The target is a DUF2267 domain-containing protein.

Target sequence: MDELVARVSAALGVDAEVARTAVGLVLGFLQKESRDGAVSELLAQLPGAPEAIQSAESAGGGGGLAGLMGGMGGLMGLAAKLNGAGVDMSQVPKLGHEIFGYAEEKVGPEKLRAIVDSIPGIAQFV

Starting antibody Fv, numbered sequentially along each chain: VH: QVQLVQSGAEVKKPGASVKVSCKASGYTYTDLHMHWVRQAPGQGLEWMGYIGLSNGNTKYAQNFQDRVTMTRDTSISTAYMELSRLRSDDTAVYYCARPDFESDSFFYFSYWGQGTTVTVSS VL: DIVMSQSPSSLSASVGDRVTITCKSSQSLYERYFRHNFLAWYQQKPGKSPKLLIYWASTRASGVPDRFSGSGSGTDFTLTISSLQPEDFATYYCQQTLDGYTFGQGTKLEIK

Predicted complex (target, then binder):
């Protein structure tokens, strides 16, 4: 978890707190939207991920990840939360690159593909 | 059906400022940012920057960084672009533009305002 | 910074012709986890705002006729109009959105 946060912080040019929140928002979205156990395997290899997800949901208030719709509606909610946390849409390609690259390192390309394919709307972008 | 309606044409002298407005209507409340693009007569499109409509955060192209200010008023769904210390080569059509966040084209400019002509002359 | 270059700067063609316009980027626009090139094409008619034609390098925007097609990957991209119609005479711009927002200088398509 700390290694991923450091990579995101460097790539986006944001401080570690913003990076940690952004990672927590994305991981929480993947956990909520995945129909496959591969996300659980990824999170098991990221000590601190459950805390980061919970912290990101708390920062989002009543509009947290639990309230997000699936598909494109869920992605728009995630984008709004990222923007509120200090990650602009112009930074989303780099954010995705770092998180999915790190996920591939941890669970391999086959399980990364399974995670992405299980999320409606996201599969067409990753 | 999203519409972006911009303020009318402006004529300014060198050294003045101009403030162009862009009012959004027929939209979802999921718009995250508004971009500004200009086009000098007979020239191509030049990206100037964007503003986050929900948070007010801005990012400007480097060559406009010290002269452009982007703001918004969420209560009337309006974004603003102000360009200061105008020069004659700032004569251009200024567009607001934004993505469609309800489709997979959300990194690209699906909606454009009609353009605002700004003429800077002595 | 990613630089975008279009060729040709202008082109004359007749109705019914097949037309190709090229766009080159100074860096690859392909992102392997998104599995897409961050490249769009816009059409602009005189006195009008630009209109999105193609995004993700090859996906037609809603309502765009199938005579318009985009191809290419990495640094080299092509917009093709398979059978030119009278309403296609316009200026065409490519745009990258991978790192910032940069337009090509445009290609003016004129009637011969």
């Amino acid at each position: 978890m700390d290694e991923l946060v450091a990579r995101v912080s460097a790539a986006l040019g944001v401080d570690a707190e913003v990076a940690r929140t952004a990672v927590g928002l994305v991981l929480g979205f993947l956990q909520k939207e995945s129909r496959d156990g591969a996300v659980s395997e990824l999170l098991a290899q990221l000590p601190g991920a459950p805390e980061a997800i919970q912290s990101a949901e708390s920062a989002g208030g009543g509009g947290g990840l639990a309230g997000l719709m699936g598909g494109m509606g869920g992605l728009m909610g995630l984008a709004a939360k990222l923007n509120g946390a200090g990650v602009d849409m112009s930074q989303v390609p780099k954010l995705g690159h770092e998180i999915f690259g790190y996920a591939e390192e941890k669970v391999g390309p086959e399980k990364l593909r399974a995670i992405v394919d299980s999320i409606p709307g996201i599969a067409q972008f990753v | 059906q999203v519409q972006l309606v911009q303020s009318g044409a402006e004529v300014k002298k060198p050294g003045a400022s101009v403030k162009v407005s862009c009012k959004a209507s027929g939209y979802t409340y999921t718009d995250l940012h508004m971009h500004w693009v200009r086009q000098a007569p007979g020239q191509g499109l030049e990206w100037m920057g964007y503003i986050g409509l929900s948070n007010g955060n801005t990012k400007y192209a480097q060559n406009f960084q010290d002269r452009v200010t982007m703001t918004r008023d969420t209560s009337i769904s309006t974004a603003y672009m102000e360009l200061s210390r105008l020069r004659s080569d700032d004569t251009a059509v200024y567009y607001c533009a934004r993505p469609d966040f309800e489709s997979d084209s959300f990194f690209y400019f699906s909606y454009w305002g009609q353009g605002t002509t700004v003429t800077v002359s002595s | 910074d990613i630089v975008m270059s279009q060729s040709p700067s202008s082109l004359s063609a007749s109705v019914g012709d097949r037309v190709t316009i090229t766009c080159k980027s100074s860096q690859s626009l392909y992102e392997r986890y998104f599995r897409h090139n961050f490249l769009a094409w816009y059409q602009q008619k005189p006195g009008k705002s630009p209109k999105l034609l193609i995004y993700w390098a090859s996906t037609r925007a809603s309502g765009v006729p199938d005579r318009f097609s985009g191809s290419g990957s990495g640094t080299d991209f092509t917009l093709t109009i398979s059978s030119l119609q009278p309403e296609d005479f316009a200026t065409y711009y490519c745009q990258q959105t991978l790192d910032g927002y940069t337009f090509g200088q445009g290609t003016k398509l004129e009637i011969k």

All structures and binding outcomes here are predicted by modelling, not measured.

The first candidate puts serine in place of VH Tyr29, which has no steady contact with the target. The modelled interface is essentially unchanged, and the starting design remains the incumbent, the best design so far. Serine also makes no lasting contact, which probably explains the tolerance.

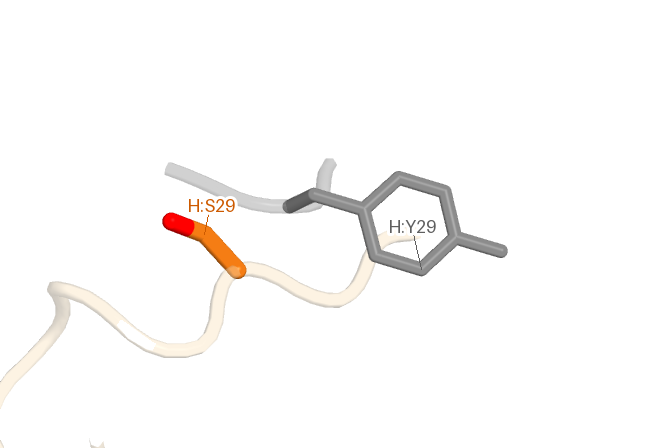
Serine (new, orange) in place of VH Tyr29 (old, gray), with no target residue (blue in other views) near enough to draw. Dashes in these pictures mark polar contacts in a single prediction; a bond that most other predictions lack is treated as absent in the text.

Next comes arginine in place of VL Phe34, whose ring rests against target Pro93 and Gly96. The edit is predicted to destabilize the complex greatly. No reliable binding arrangement emerges, perhaps because a charged group suits this nonpolar patch poorly.

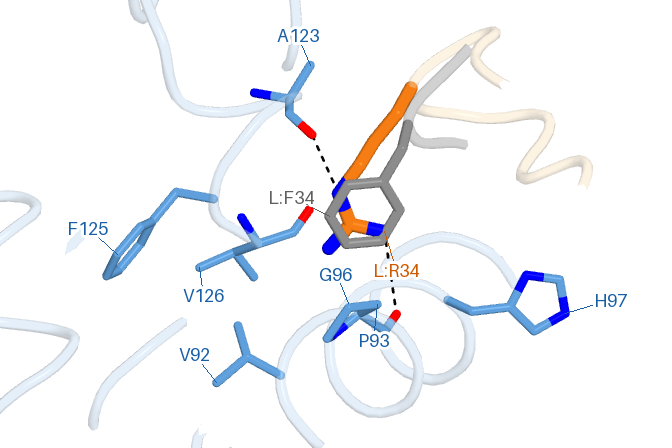
Arginine in place of VL Phe34, with target Pro93, Gly96 and His97.

Methionine in place of VL Phe34 alters the same contact with target Pro93 and Gly96. The modelled interface deteriorates. Methionine only grazes target Phe125, and VL Glu31 stops packing against target His97. Hydrophobicity alone seems insufficient to replace the flat ring.

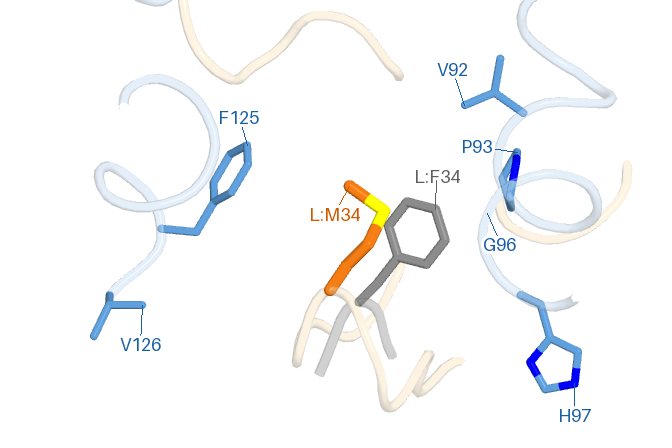
Methionine in place of VL Phe34, with target Pro93, His97 and Phe125.

The fourth candidate combines glutamate in place of VH His33, histidine in place of VH Asn55 and isoleucine in place of VL Phe38. The original residues respectively touch target Met89, hydrogen-bond to target Asn83 and lie against target Pro93. The modelled interface deteriorates sharply. The antibody cannot be placed with confidence, and no single edit can be blamed.

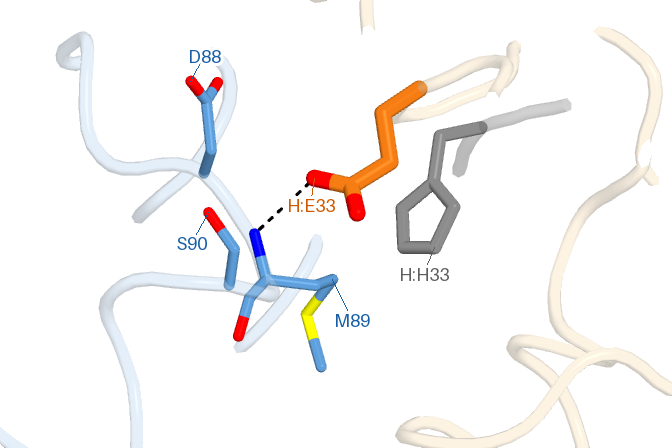
Glutamate in place of VH His33, with target Asp88, Met89 and Ser90.

In the first VL binding loop, a candidate puts leucine in place of Tyr33, isoleucine in place of Phe34 and phenylalanine in place of His36. The tyrosine spans target His97, Phe100, Gly101, Glu104 and Leu112, hydrogen-bonding to the glutamate; VL Phe34 meets target Pro93 and Gly96, and the histidine meets target Phe125. Together the edits are predicted to destabilize the complex severely. The antibody binds differently, with the new side chains among target Leu75, Met76, Ala79 and Phe125. The greasier loop may have lost the features that set its position.

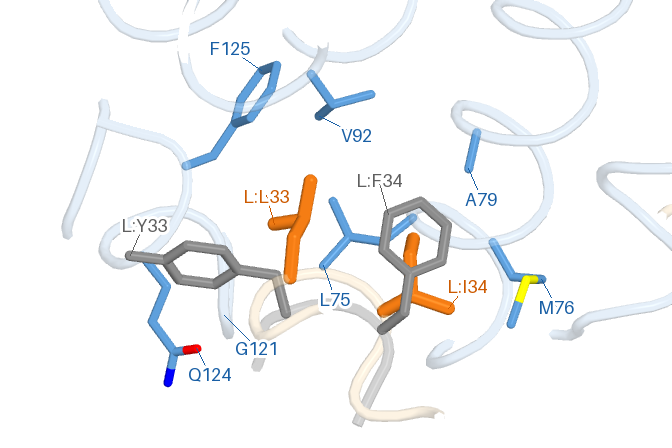
Leucine in place of VL Tyr33 and isoleucine in place of VL Phe34, overlaid beside target Leu75, Met76, Ala79 and Phe125.

The sixth candidate has tyrosine in place of VL His36, a neighbour of target Phe125. The modelled interface deteriorates. Tyrosine merely brushes target Gln124, and the antibody shifts, separating VH Phe101 from target Met76 and VL Arg35 from target Arg113 and Val126. A larger ring is apparently not enough in itself.

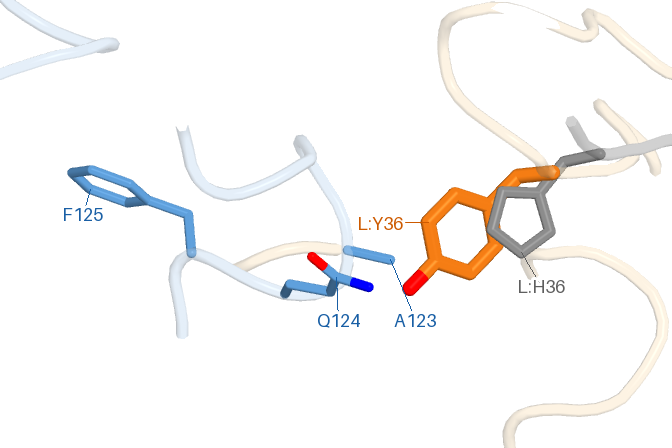
Tyrosine in place of VL His36, with target Ala123, Gln124 and Phe125.

Another candidate carries serine in place of VH Tyr29, alanine in place of VH Leu53 and tryptophan in place of VL His36. Of the old residues, only the histidine has a steady partner, target Phe125. The modelled interface improves, and all three edits pass into the new incumbent.

Tryptophan lies against target Leu75, Ile122 and Phe125 and hydrogen-bonds to the Ile122 backbone, while the alanine just reaches target Asn83. As the antibody shifts, VH Phe106, VL Phe34 and VL Leu98 gain target Ala79, Phe100 and Pro93 respectively; VH Phe101 loses target Met76, and VL Glu31 loses target His97. The indole, offering a broad nonpolar face and a hydrogen-bond donor, is a plausible contributor, though this candidate does not isolate it.

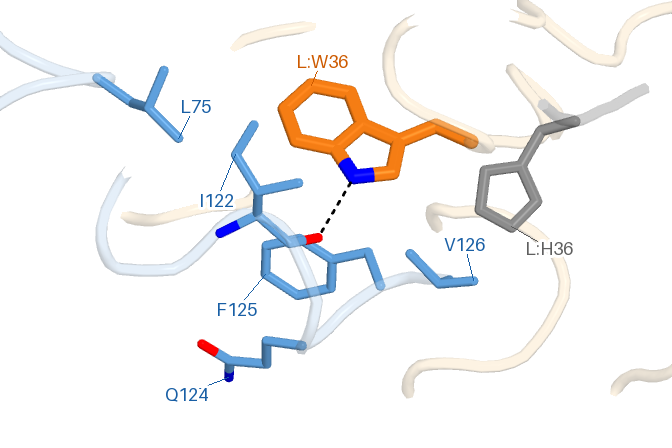
Tryptophan in place of VL His36, with target Leu75, Ile122 and Phe125.

On this background, lysine goes in place of VH Asp31, which lightly touches target Asn83. The edit is predicted to destabilize the complex greatly. The antibody has no dependable placement. Charge reversal may matter, but the original faint contact does not explain so large an effect.

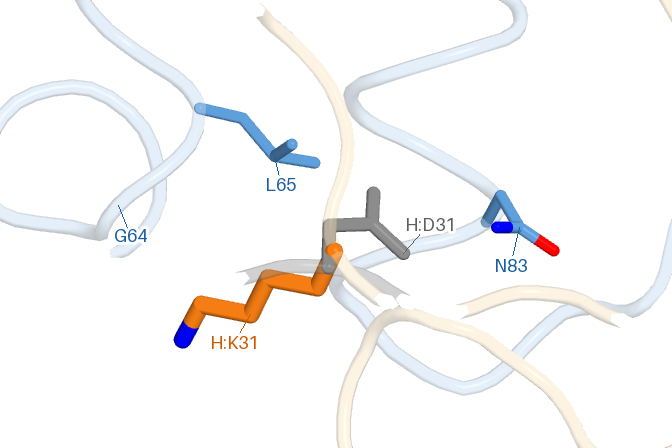
Lysine in place of VH Asp31, overlaid on the incumbent beside target Gly64, Leu65 and Asn83.

The ninth candidate puts arginine in place of VL Tyr101, which rests on target Ser90 and hydrogen-bonds to its backbone. The modelled interface deteriorates badly. Arginine scarcely reaches that serine, and the antibody shifts, losing contacts at target Ala79, Pro93 and His97. The rigid ring may brace the interface in a way that flexible arginine cannot.

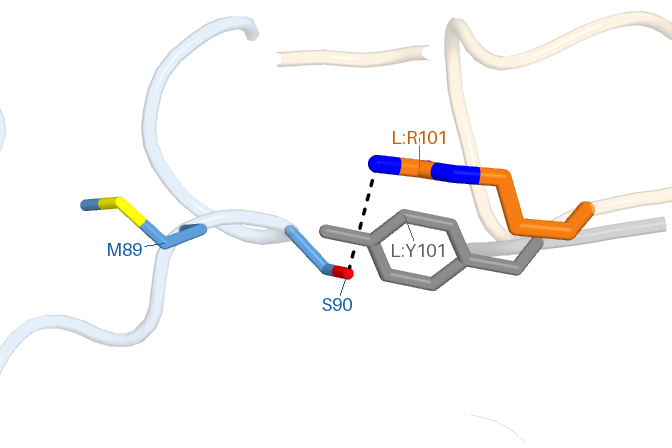
Arginine in place of VL Tyr101, with target Met89 and Ser90.

Arginine in place of VH Tyr50 then accompanies glycine in place of VH Ser54 and tyrosine in place of VL Phe38. The outgoing residues respectively pack against target Asp88, hydrogen-bond to the backbone of target Gly84 and touch target Pro93. The combination is predicted to destabilize the complex strongly. No trustworthy arrangement results, so the cause is unresolved, although arginine near an aspartate might look attractive on charge alone.

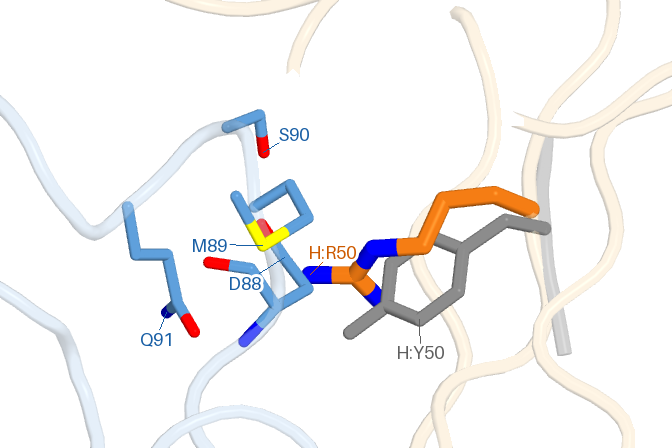
Arginine in place of VH Tyr50, overlaid on the incumbent beside target Asp88, Met89 and Ser90.

The eleventh candidate has glutamine in place of VH Asn55, phenylalanine in place of VH Glu102 and threonine in place of VL Trp56. The asparagine skims target Gly84 to Gly86, the glutamate skims target Leu68, Met72 and Met76, and the tryptophan sits against target Phe125. The modelled interface deteriorates greatly. Phenylalanine engages target Met69 and Met72, but threonine hardly reaches target Phe125, and VL Trp36 loses its hydrogen bond. Losses at established contacts seem to outweigh the new packing, with each edit's share unknown.

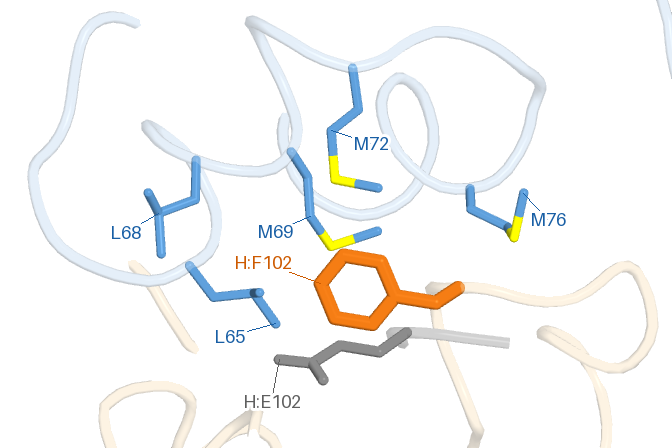
Phenylalanine in place of VH Glu102, with target Leu68, Met69, Met72 and Met76.

Next is methionine in place of VH Pro99, which has no steady target partner. The edit is predicted to stabilize the complex and joins the incumbent. Methionine packs against target Met89, VH His33 gains hydrogen bonds to target Asn83, and VH Phe101 reaches target Ala80. Either the added packing or release from proline's backbone constraint could be responsible.

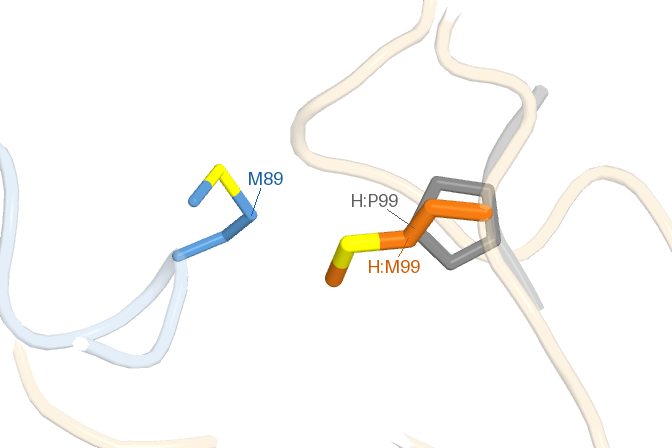
Methionine in place of VH Pro99, with target Met89.

Threonine in place of VH Met99 changes the side chain now touching target Met89. The modelled interface holds about level, and the incumbent keeps methionine. Threonine makes no steady contact, suggesting that the earlier gain owes more to removing proline than to methionine's packing.

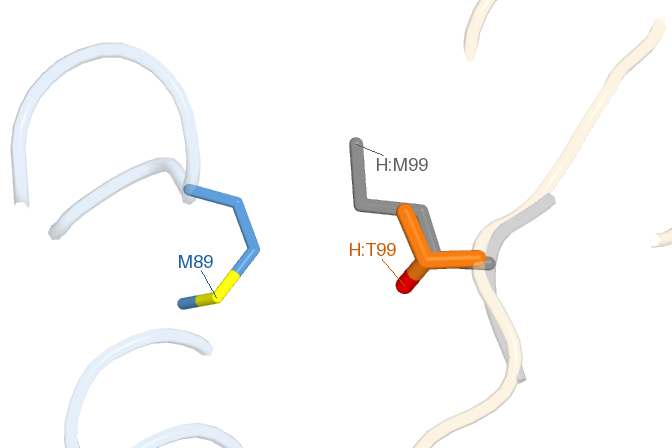
Threonine in place of VH Met99, with target Met89.

The fourteenth candidate puts leucine in place of VL Trp36, the partner of target Leu75, Ile122 and Phe125. The modelled interface deteriorates. Leucine finds no lasting contact, VH Asp104 loses target Gln124 and Phe125, and VH Phe106 loses target Met72. This single edit supports a role for tryptophan, probably through its reach and its hydrogen bond.

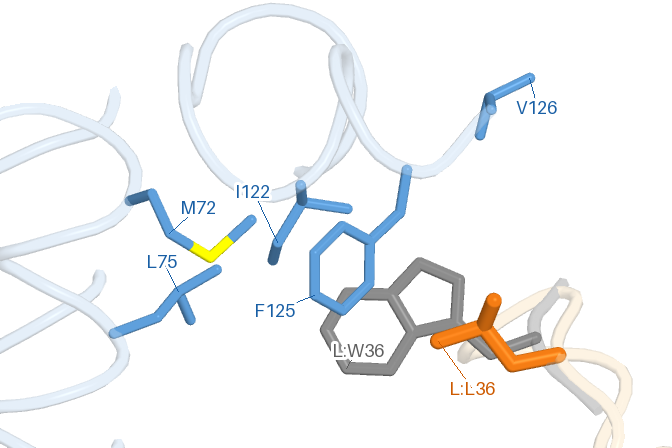
Leucine in place of VL Trp36, with target Leu75, Ile122 and Phe125.

Another candidate combines alanine in place of VH Phe101, threonine in place of VL Tyr33 and leucine in place of VL Thr59. The phenylalanine covers target Ala79, Ala80, Asn83 and Met89, the tyrosine holds the patch around target Phe100 and Glu104, and VL Thr59 touches target Phe125. These edits are predicted to destabilize the complex severely. In a different binding arrangement, alanine grazes target Gly64 and Leu68, the new threonine meets target Val92 and Phe125, and leucine has no steady partner. Removing two well-packed rings together is a likely cause.

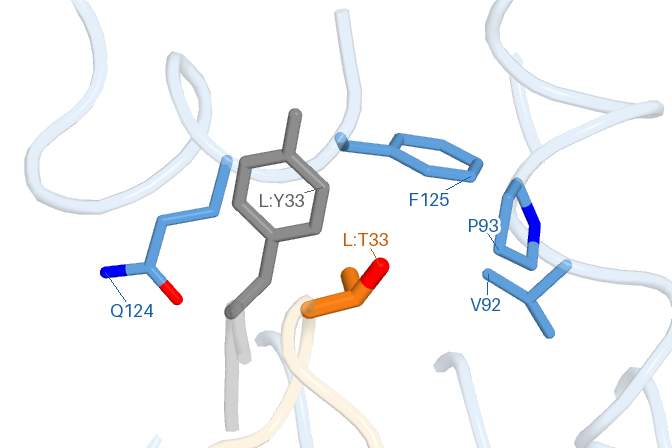
Threonine in place of VL Tyr33, overlaid beside target Val92, Pro93 and Phe125.

The sixteenth candidate has alanine in place of VH His33, valine in place of VH Phe101 and tyrosine in place of VL Trp36. The histidine hydrogen-bonds to target Asn83 and Asp88, while the other two cover the patches around target Ala80 and Ile122. The modelled interface deteriorates steeply. Alanine and valine make only glancing contacts, and tyrosine keeps just the packing against target Ile122. All three smaller side chains may contribute to the loss.

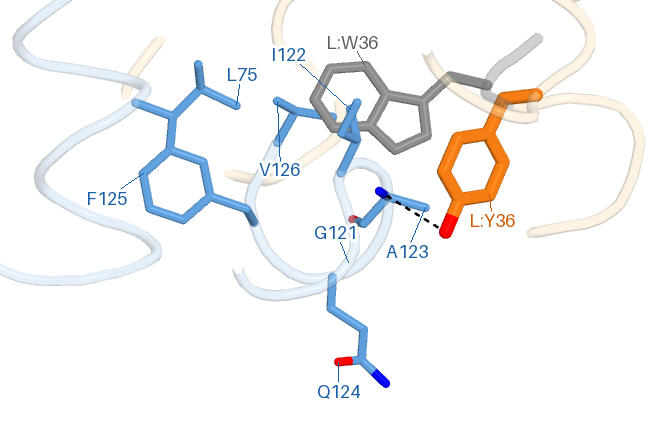
Tyrosine in place of VL Trp36, with target Leu75, Ile122 and Phe125.

The best design overall is the twelfth candidate, with serine in place of VH Tyr29, alanine in place of VH Leu53, methionine in place of VH Pro99 and tryptophan in place of VL His36. Its modelled interface is confidently placed and improves greatly on the starting one.

Final design: VH: QVQLVQSGAEVKKPGASVKVSCKASGYTSTDLHMHWVRQAPGQGLEWMGYIGASNGNTKYAQNFQDRVTMTRDTSISTAYMELSRLRSDDTAVYYCARMDFESDSFFYFSYWGQGTTVTVSS VL: DIVMSQSPSSLSASVGDRVTITCKSSQSLYERYFRWNFLAWYQQKPGKSPKLLIYWASTRASGVPDRFSGSGSGTDFTLTISSLQPEDFATYYCQQTLDGYTFGQGTKLEIK

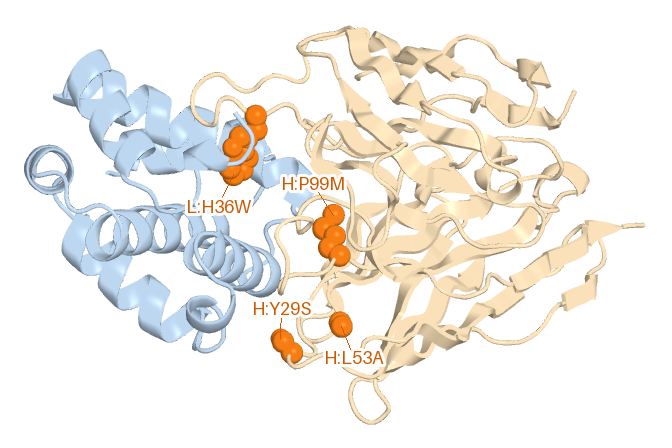
The whole complex, with the target pale blue, the antibody pale orange and the side chains that differ from the start as orange spheres.

Against this target, the predictions favor aromatic side chains spread over its largely helical surface. In VL, they favor tryptophan at 36 for target Leu75, Ile122 and Phe125, phenylalanine at 34 for target Gly96 and Phe100, and tyrosine at 101 for target Asp88 and Ser90. Single edits support each choice. VL Tyr33, VH Phe101 and the hydrogen-bonding VH His33 also appear to carry the interface, though they are edited only in combinations. At VH 99, methionine and threonine serve about equally, and avoiding proline seems to be what counts.

The predictions disfavor arginine at VL 34 or VL 101, lysine at VH 31, and trading well-seated rings for smaller or more flexible side chains, even hydrophobic ones.